# Editing a nanobody against a RelE/StbE family toxin

The target was a type II toxin-antitoxin mRNA interferase from Desulfuromonadia, possibly one domain of it.

Target sequence: MSFRIIWHKGALNDLKQLDKPVRGRIFEKVETYLSQNPASIGKPLKENLAGMFRYRYGDYRVIYVLDLTDQTMTILEVGHRRAVYRR

Starting nanobody: QVQLVESGGGSVQAGGSLRLSCAASGYISKFSIIGWFRQAPGKEREGVAALITPIDLTYYADSVKGRFTVSLDNAKNTVYLQMNSLKPEDTALYYCAAKPPDDSVSLDLDDFGYWGQGTQVTVSA

The two are predicted to dock like this:
Amino acid sequence: MSFRIIWHKGALNDLKQLDKPVRGRIFEKVETYLSQNPASIGKPLKENLAGMFRYRYGDYRVIYVLDLTDQTMTILEVGHRRAVYRR
Amino acid sequence: QVQLVESGGGSVQAGGSLRLSCAASGYISKFSIIGWFRQAPGKEREGVAALITPIDLTYYADSVKGRFTVSLDNAKNTVYLQMNSLKPEDTALYYCAAKPPDDSVSLDLDDFGYWGQGTQVTVSA
Repeated sequence: MSFRIIWHKGALNDLKQLDKPVRGRIFEKVETYLSQNPASIGKPLKENLAGMFRYRYGDYRVIYVLDLTDQTMTILEVGHRRAVYRR
Repeated sequence: QVQLVESGGGSVQAGGSLRLSCAASGYISKFSIIGWFRQAPGKEREGVAALITPIDLTYYADSVKGRFTVSLDNAKNTVYLQMNSLKPEDTALYYCAAKPPDDSVSLDLDDFGYWGQGTQVTVSA
């Protein structure tokens, strides 16, 4: 069973900043691929960001949280990978 | 109070085209998602195409990519579904659906709050 996906407003704003083809590919990949096994496909972030996951798509990353009780995932951020040290 | 009314359904032979319309009684540009769903006899309702307005993105089911096009006419408060190269498996009751403005977006069928009554599309071999 795939996870129900919620795109938070911040992630939607991030997507809007991207070129339309990239925006579409990231949206589709999250909806059709990542959602099927988000805890396995993505990687958990460091301990001080416990509960958050990262999925890498080319030069971009997708930051999300999981609610295992409701089987939902909330997409919080979509950004360029160079921002690794800006937490 | 928003009402959605579909029109443009009908019968065509395989390879043909139809254009569905979904007229809204409210400001359609204020919805976060406006989309098309379909339900064939004995099957579950499935998503066909959607306009995700906050990110100006159109999303299509794999089964219709390259054949169907969704578009919006803000002046007429109407969403269209252009269906080309129709196949018998496209036969279904087609619904227009919308989500109200929201801080988040979900394509889950259960999250759509506004539905039309449907328009029938029949594609014969």

The site comprised the target's Arg4 to His8 strand and helical residues between Lys9 and Thr32. All structures and binding effects were computed rather than measured. Numbering is sequential along each chain, not by an antibody scheme. Every edit was made to the binder's parent sequence, meaning the best design so far.

## Trial 1

Ile55Tyr + Asp56Trp changed CDR2 of the starting nanobody, which had no reliable pose. Recognition of the target was predicted to deteriorate. The variant also lacked a reliable pose, so contacts could not explain the decline.

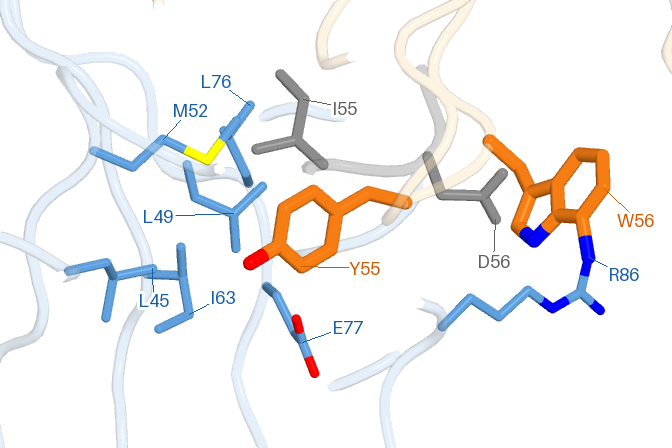
Ile55Tyr + Asp56Trp near target Leu45, Leu49 and Met52, with the old binder overlaid on the new pose (old side chains gray, new orange, target blue). Each close-up shows one of several predicted models, with close polar atoms joined by dashes; the text follows the consensus of the predictions, so the two can differ.

## Trial 2

Lys99Gln + Val105Ile changed CDR3, which had no established contacts. The binder's predicted hold tightened greatly, and both edits were kept. Ile105 formed a backbone-to-backbone hydrogen bond with target Trp7 and nestled against Trp7 and Leu12, while Gln99 made no lasting contact. The extra methyl group may have anchored the loop, though Gln99 could have helped indirectly.

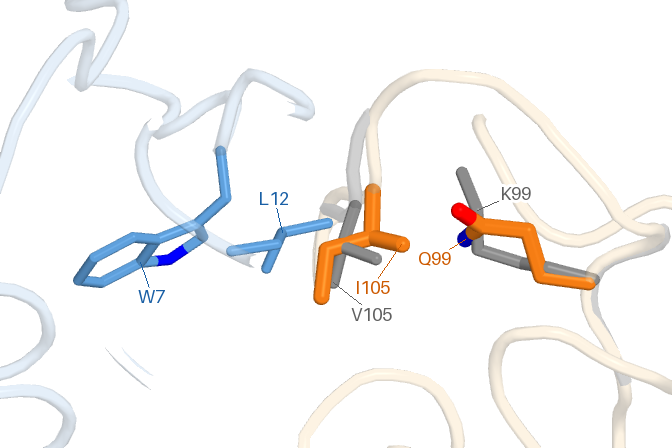
Lys99Gln + Val105Ile with target Trp7 and Leu12.

## Trial 3

Ile52Leu + Asp56Tyr + Asp103Lys altered CDR2's contact with target Phe27, its salt bridge to Lys20, and CDR3's backbone bond to Lys9. Predicted engagement fell far below the parent sequence's. No dependable pose remained, perhaps because two acids facing target lysines were gone.

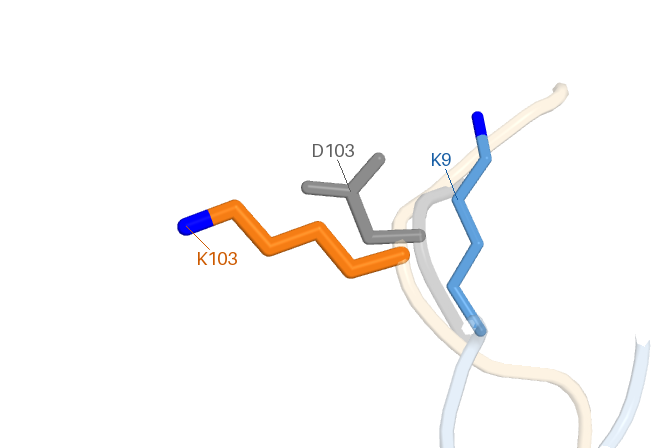
Asp103Lys beside target Lys9.

## Trial 4

Asp56Arg + Ser104Thr + Leu107Ala + Asp111Glu changed the salt-bridge partners of target Lys20 and Arg4, a serine grazing the strand, and a leucine against target Phe27 and Glu31. Modelled recognition deteriorated sharply, and the pose became uncertain. Charge repulsion at 56 and lost bulk at 107 were plausible causes.

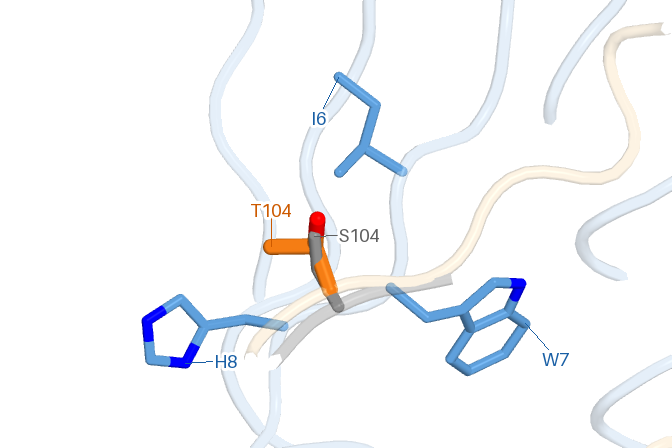
Ser104Thr beside target Ile6, Trp7 and His8.

## Trial 5

Tyr59Val + Ser104Gly + Ile105Thr + Leu107Asn replaced two residues along the target strand (104, 105) and two against target Phe27 and Glu31 (59, 107). The predicted hold loosened greatly, leaving no trustworthy pose. Smaller or more polar side chains probably covered the hydrophobic surface poorly.

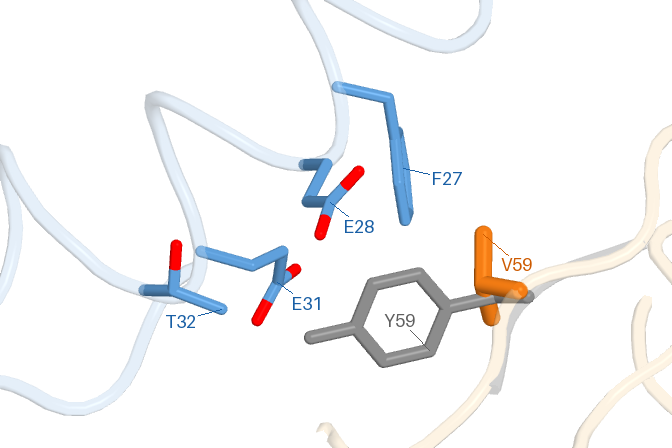
Tyr59Val overlaid on the earlier pose, near target Phe27, Glu28 and Glu31.

## Trial 6

Asp103Glu + Leu107Phe enlarged the backbone partner of target Lys9 and the leucine against Phe27 and Glu31. Computed engagement was reduced. Glu103 kept the backbone bond, but Phe107 lost target Glu31. Binder Tyr59 left target Glu28 and Glu31, while binder Leu57 reached Lys20 and Arg23, suggesting that the new ring displaced CDR2.

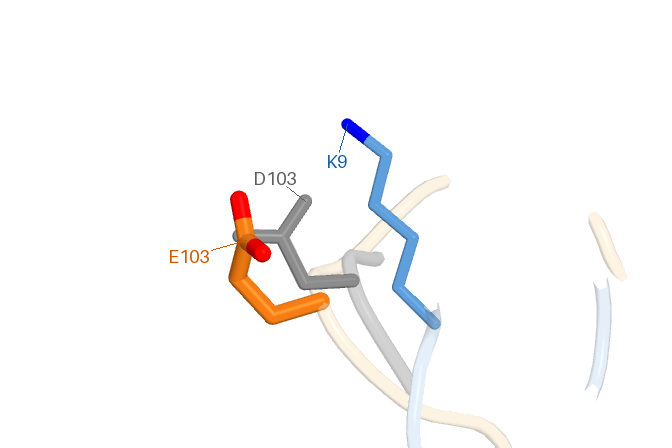
Asp103Glu beside target Lys9.

## Trial 7

Ile52Gln + Ile55Trp replaced two CDR2 residues touching target Phe27, with Ile55 also meeting Leu12 and Leu15. Recognition was predicted to deteriorate severely. No credible pose emerged, possibly because glutamine was too polar for this patch or tryptophan too large.

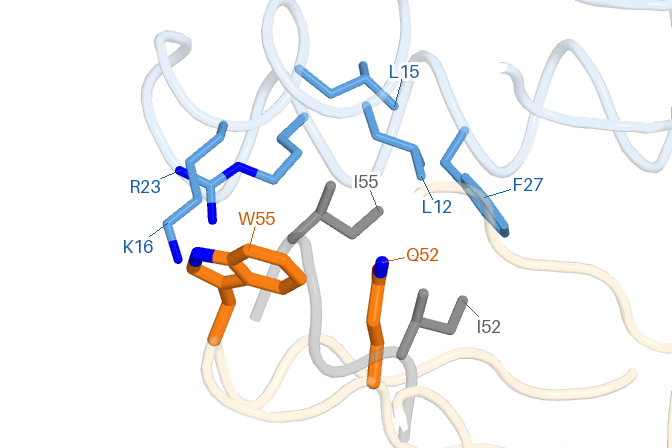
Ile52Gln + Ile55Trp overlaid on the earlier pose, near target Leu12, Leu15 and Phe27.

## Trial 8

Leu107Ile + Asp108Ala + Leu109Pro changed CDR3, where 107 touched target Phe27 and Glu31, 108 touched Arg4, and 109 had no steady partner. The predicted hold was essentially unchanged, and the parent sequence stayed. The same contacts persisted, suggesting that 108 did not need its charge.

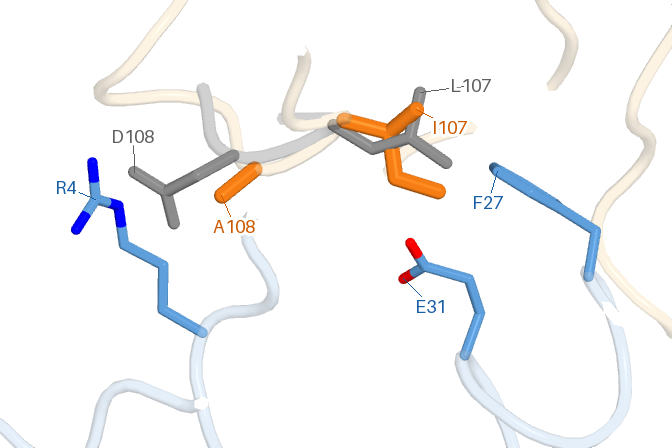
Leu107Ile + Asp108Ala with target Arg4, Phe27 and Glu31.

## Trial 9

Ile55Trp + Asp103Trp replaced the isoleucine in the target's hydrophobic patch and the aspartate bonded to its Lys9. Predicted engagement dropped steeply, and the binder could not be reliably placed. Crowding at 55 would fit both this result and trial 7, though neither isolated it.

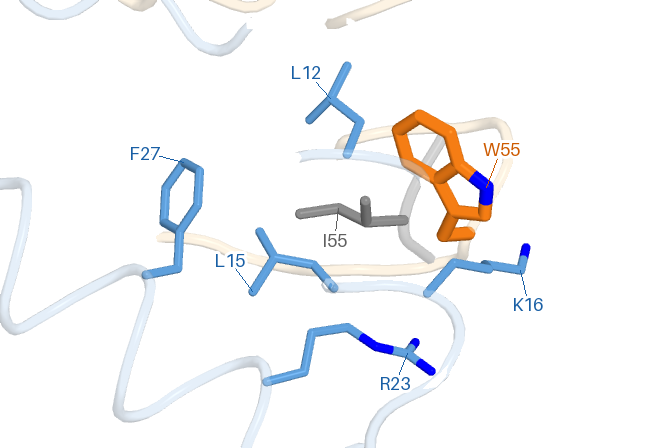
Ile55Trp overlaid on the earlier pose, near target Leu12, Leu15 and Phe27.

## Trial 10

Lys30Ser + Thr58Glu + Ser104Thr + Leu109Pro spanned all three CDRs. Ser104 brushed the target strand, and the others had no stable contact. Modelled recognition improved, and all four edits were carried forward.

Glu58 took over the salt bridge to target Lys20 from binder Asp56, and Thr104 rested on target Ile6 and His8, although binder Tyr59 lost Glu31. Ser30 and Pro109 found no steady partners, so the added acid and threonine's methyl group seemed the likeliest contributors.

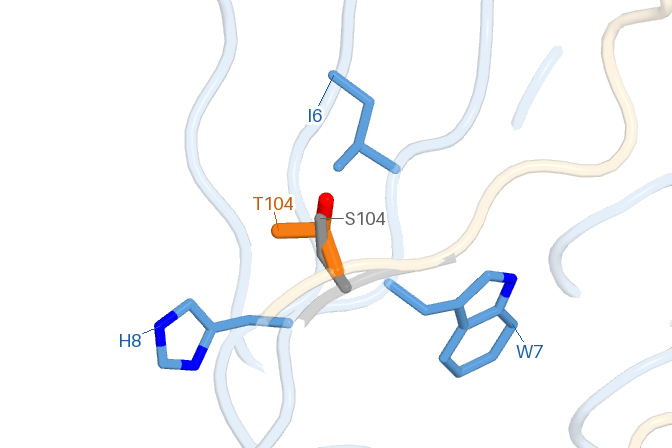
Ser104Thr with target Ile6, Trp7 and His8.

## Trial 11

Ile52Trp + Ile55Tyr + Ile105Leu replaced the isoleucines covering target Trp7, Leu12, Leu15 and Phe27. The predicted hold loosened greatly. Trp52 gained target Trp7 and Leu12, but Tyr55 kept only Leu12, losing its backbone bond to Arg23, and Leu105 stopped packing against Trp7. The bulky rings probably unseated CDR2.

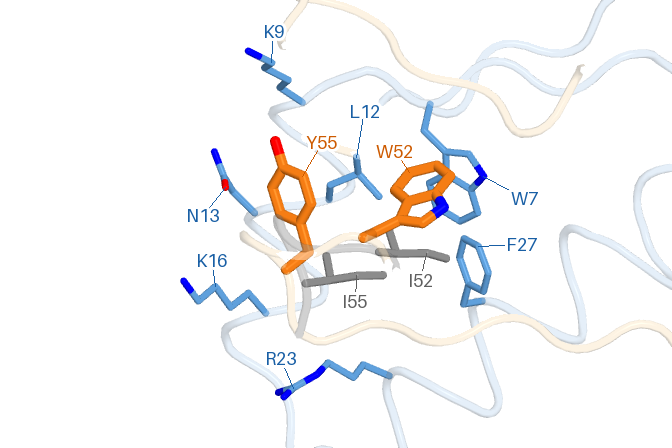
Ile52Trp + Ile55Tyr with target Trp7, Leu12 and Phe27.

## Trial 12

Ile105Leu + Ser106Asp + Asp111Tyr altered the partner of target Trp7 and Leu12, a hydrogen bond to Ile5's backbone, and a salt bridge to Arg4. Computed engagement was much reduced. Leu105 added target Phe27, and Asp106 paired with Arg4 but lost the Ile5 bond, while Tyr111 only skimmed Arg4. Serine's hydroxyl may have mattered more than the new contacts.

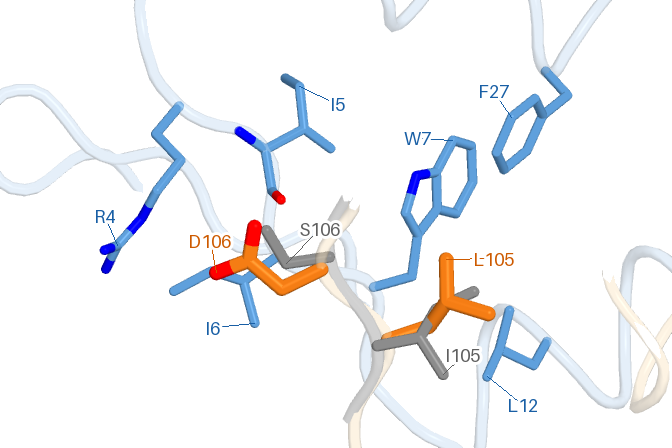
Ile105Leu + Ser106Asp with target Arg4, Ile5, Trp7 and Phe27.

## Trial 13

Ile55Tyr + Thr104Phe + Ile105Trp + Ser106Trp put aromatics at positions facing the target's hydrophobic patch and its Ile5 to His8 stretch. Predicted recognition deteriorated drastically, with no convincing pose. The rings probably left CDR3 too little room beside the strand.

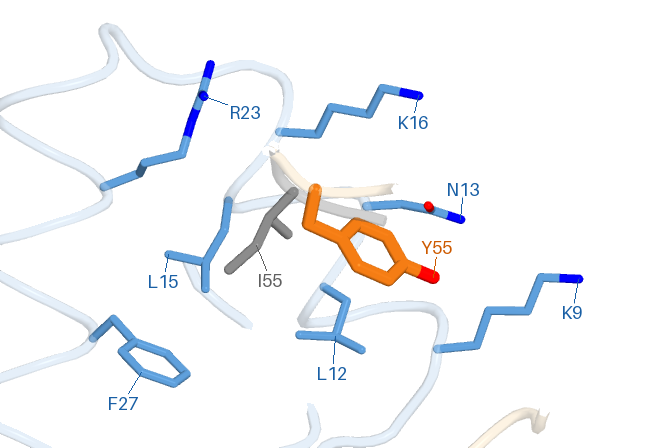
Ile55Tyr near target Leu12, Leu15 and Phe27.

## Trial 14

Glu58Met + Asp103Gly + Ile105Phe + Asp108Ala changed the respective partners of target Lys20, Lys9, Trp7 and Arg4. The modelled hold loosened sharply. Phe105 and Ala108 kept their contacts, but Met58 and Gly103 disengaged, and binder Thr104 lost target His8. Although binder Asp56 regained its Lys20 bridge, removing three acids probably suited this basic surface poorly.

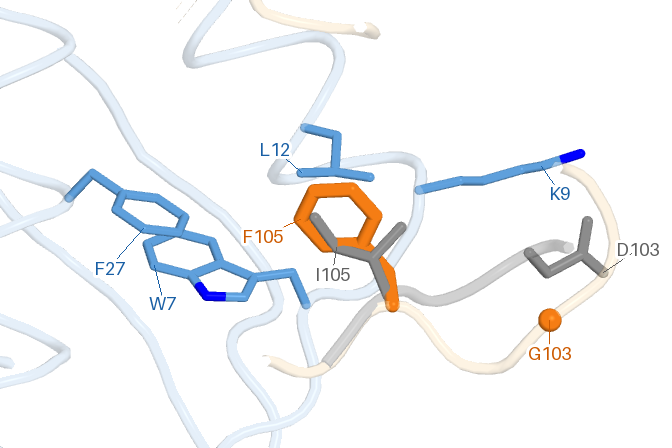
Asp103Gly + Ile105Phe with target Trp7, Lys9 and Leu12.

## Trial 15

Pro54Val + Leu107Ile + Asp111Ala changed a CDR2 contact with target Leu12, the packing against Phe27 and Glu31, and the Arg4 salt bridge. Predicted engagement improved, and this became the parent sequence.

Val54 only grazed target Leu12 and Lys16, Ile107 kept its partners, and Ala111 released Arg4. Elsewhere, binder Asp56 gained a salt bridge to target Lys20 and a backbone hydrogen bond to Arg23, and binder Asp103 settled against Lys9. Removing proline may have let CDR2 seat better, but no edit was tested alone.

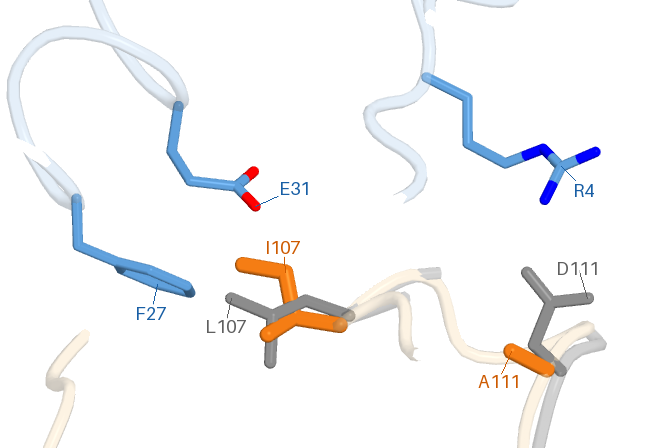
Leu107Ile + Asp111Ala with target Arg4, Phe27 and Glu31.

## Trial 16

Ile55Arg + Leu57Ser + Ile105Met changed both isoleucines touching target Leu12 and a leucine lying over Gly24 and Phe27. Recognition was predicted to deteriorate greatly, and no clear pose survived. A charge in the hydrophobic patch, close to target Lys16 and Arg23, was a likely liability.

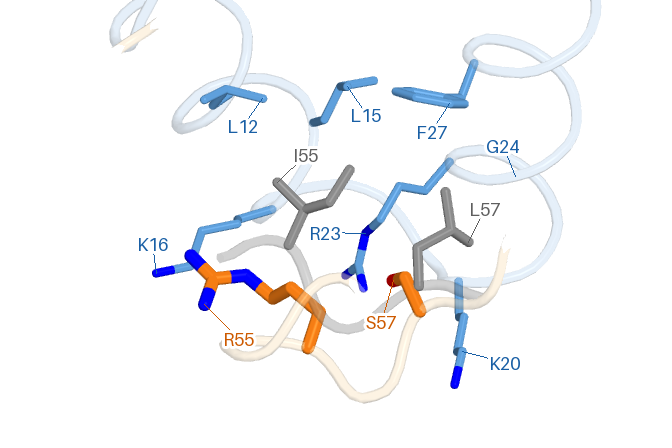
Ile55Arg + Leu57Ser overlaid on the earlier pose, near target Leu12, Gly24 and Phe27.

## Trial 17

Tyr59Val + Asp103Arg + Thr104Gly altered contacts with target Phe27 and Glu28, a salt bridge to Lys9, and packing against Ile6 and His8. The predicted hold loosened. Val59 retained only target Phe27, Arg103 kept only the backbone bond, and Gly104 merely brushed the target. Lost packing and the charge reversal probably both contributed.

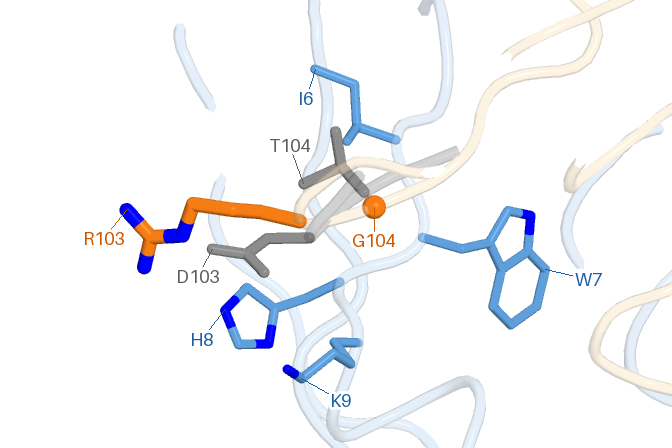
Asp103Arg + Thr104Gly with target Ile6, His8 and Lys9.

## The best design and what the predictions favored

Trial 15 produced the best design, predicted to bind far better than the start. It carried Lys30Ser + Pro54Val + Thr58Glu + Lys99Gln + Ser104Thr + Val105Ile + Leu107Ile + Leu109Pro + Asp111Ala.

Final sequence: QVQLVESGGGSVQAGGSLRLSCAASGYISSFSIIGWFRQAPGKEREGVAALITVIDLEYYADSVKGRFTVSLDNAKNTVYLQMNSLKPEDTALYYCAAQPPDDTISIDPDAFGYWGQGTQVTVSA

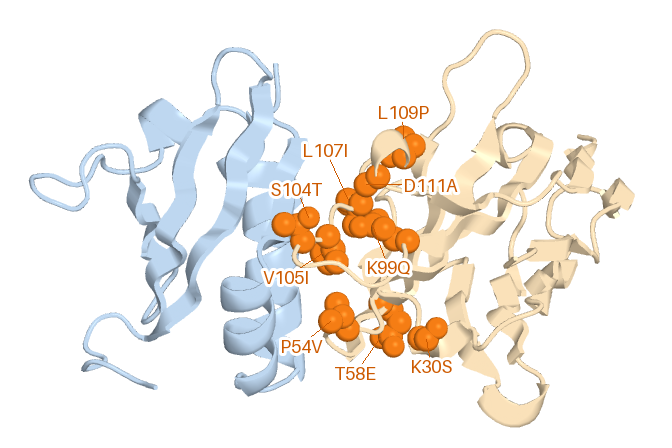
The final complex, with the target pale blue, the binder pale orange and side chains differing from the start as orange spheres.

Because edits always came in groups, preferences at single positions remained inferences. In CDR3, the predictions favored backbone pairing with target Trp7 and Lys9, supported by aspartate at 103, threonine at 104, isoleucine at 105 and serine at 106. Isoleucine or leucine at 107 suited target Phe27, while the acids at 108 and 111 appeared dispensable.

In CDR2, they favored aliphatic side chains at 52, 55 and 57 over the target's Leu12, Leu15 and Phe27 patch, tyrosine at 59 alongside, and acids at 56 and 58 facing target Lys20. Framework Lys65 added a salt bridge to target Glu28. The predictions disfavored combinations that put aromatics or a charge at 55, replaced Ile105, shrank 59 or 107, or placed basic residues at 56 or 103 opposite the target's lysines.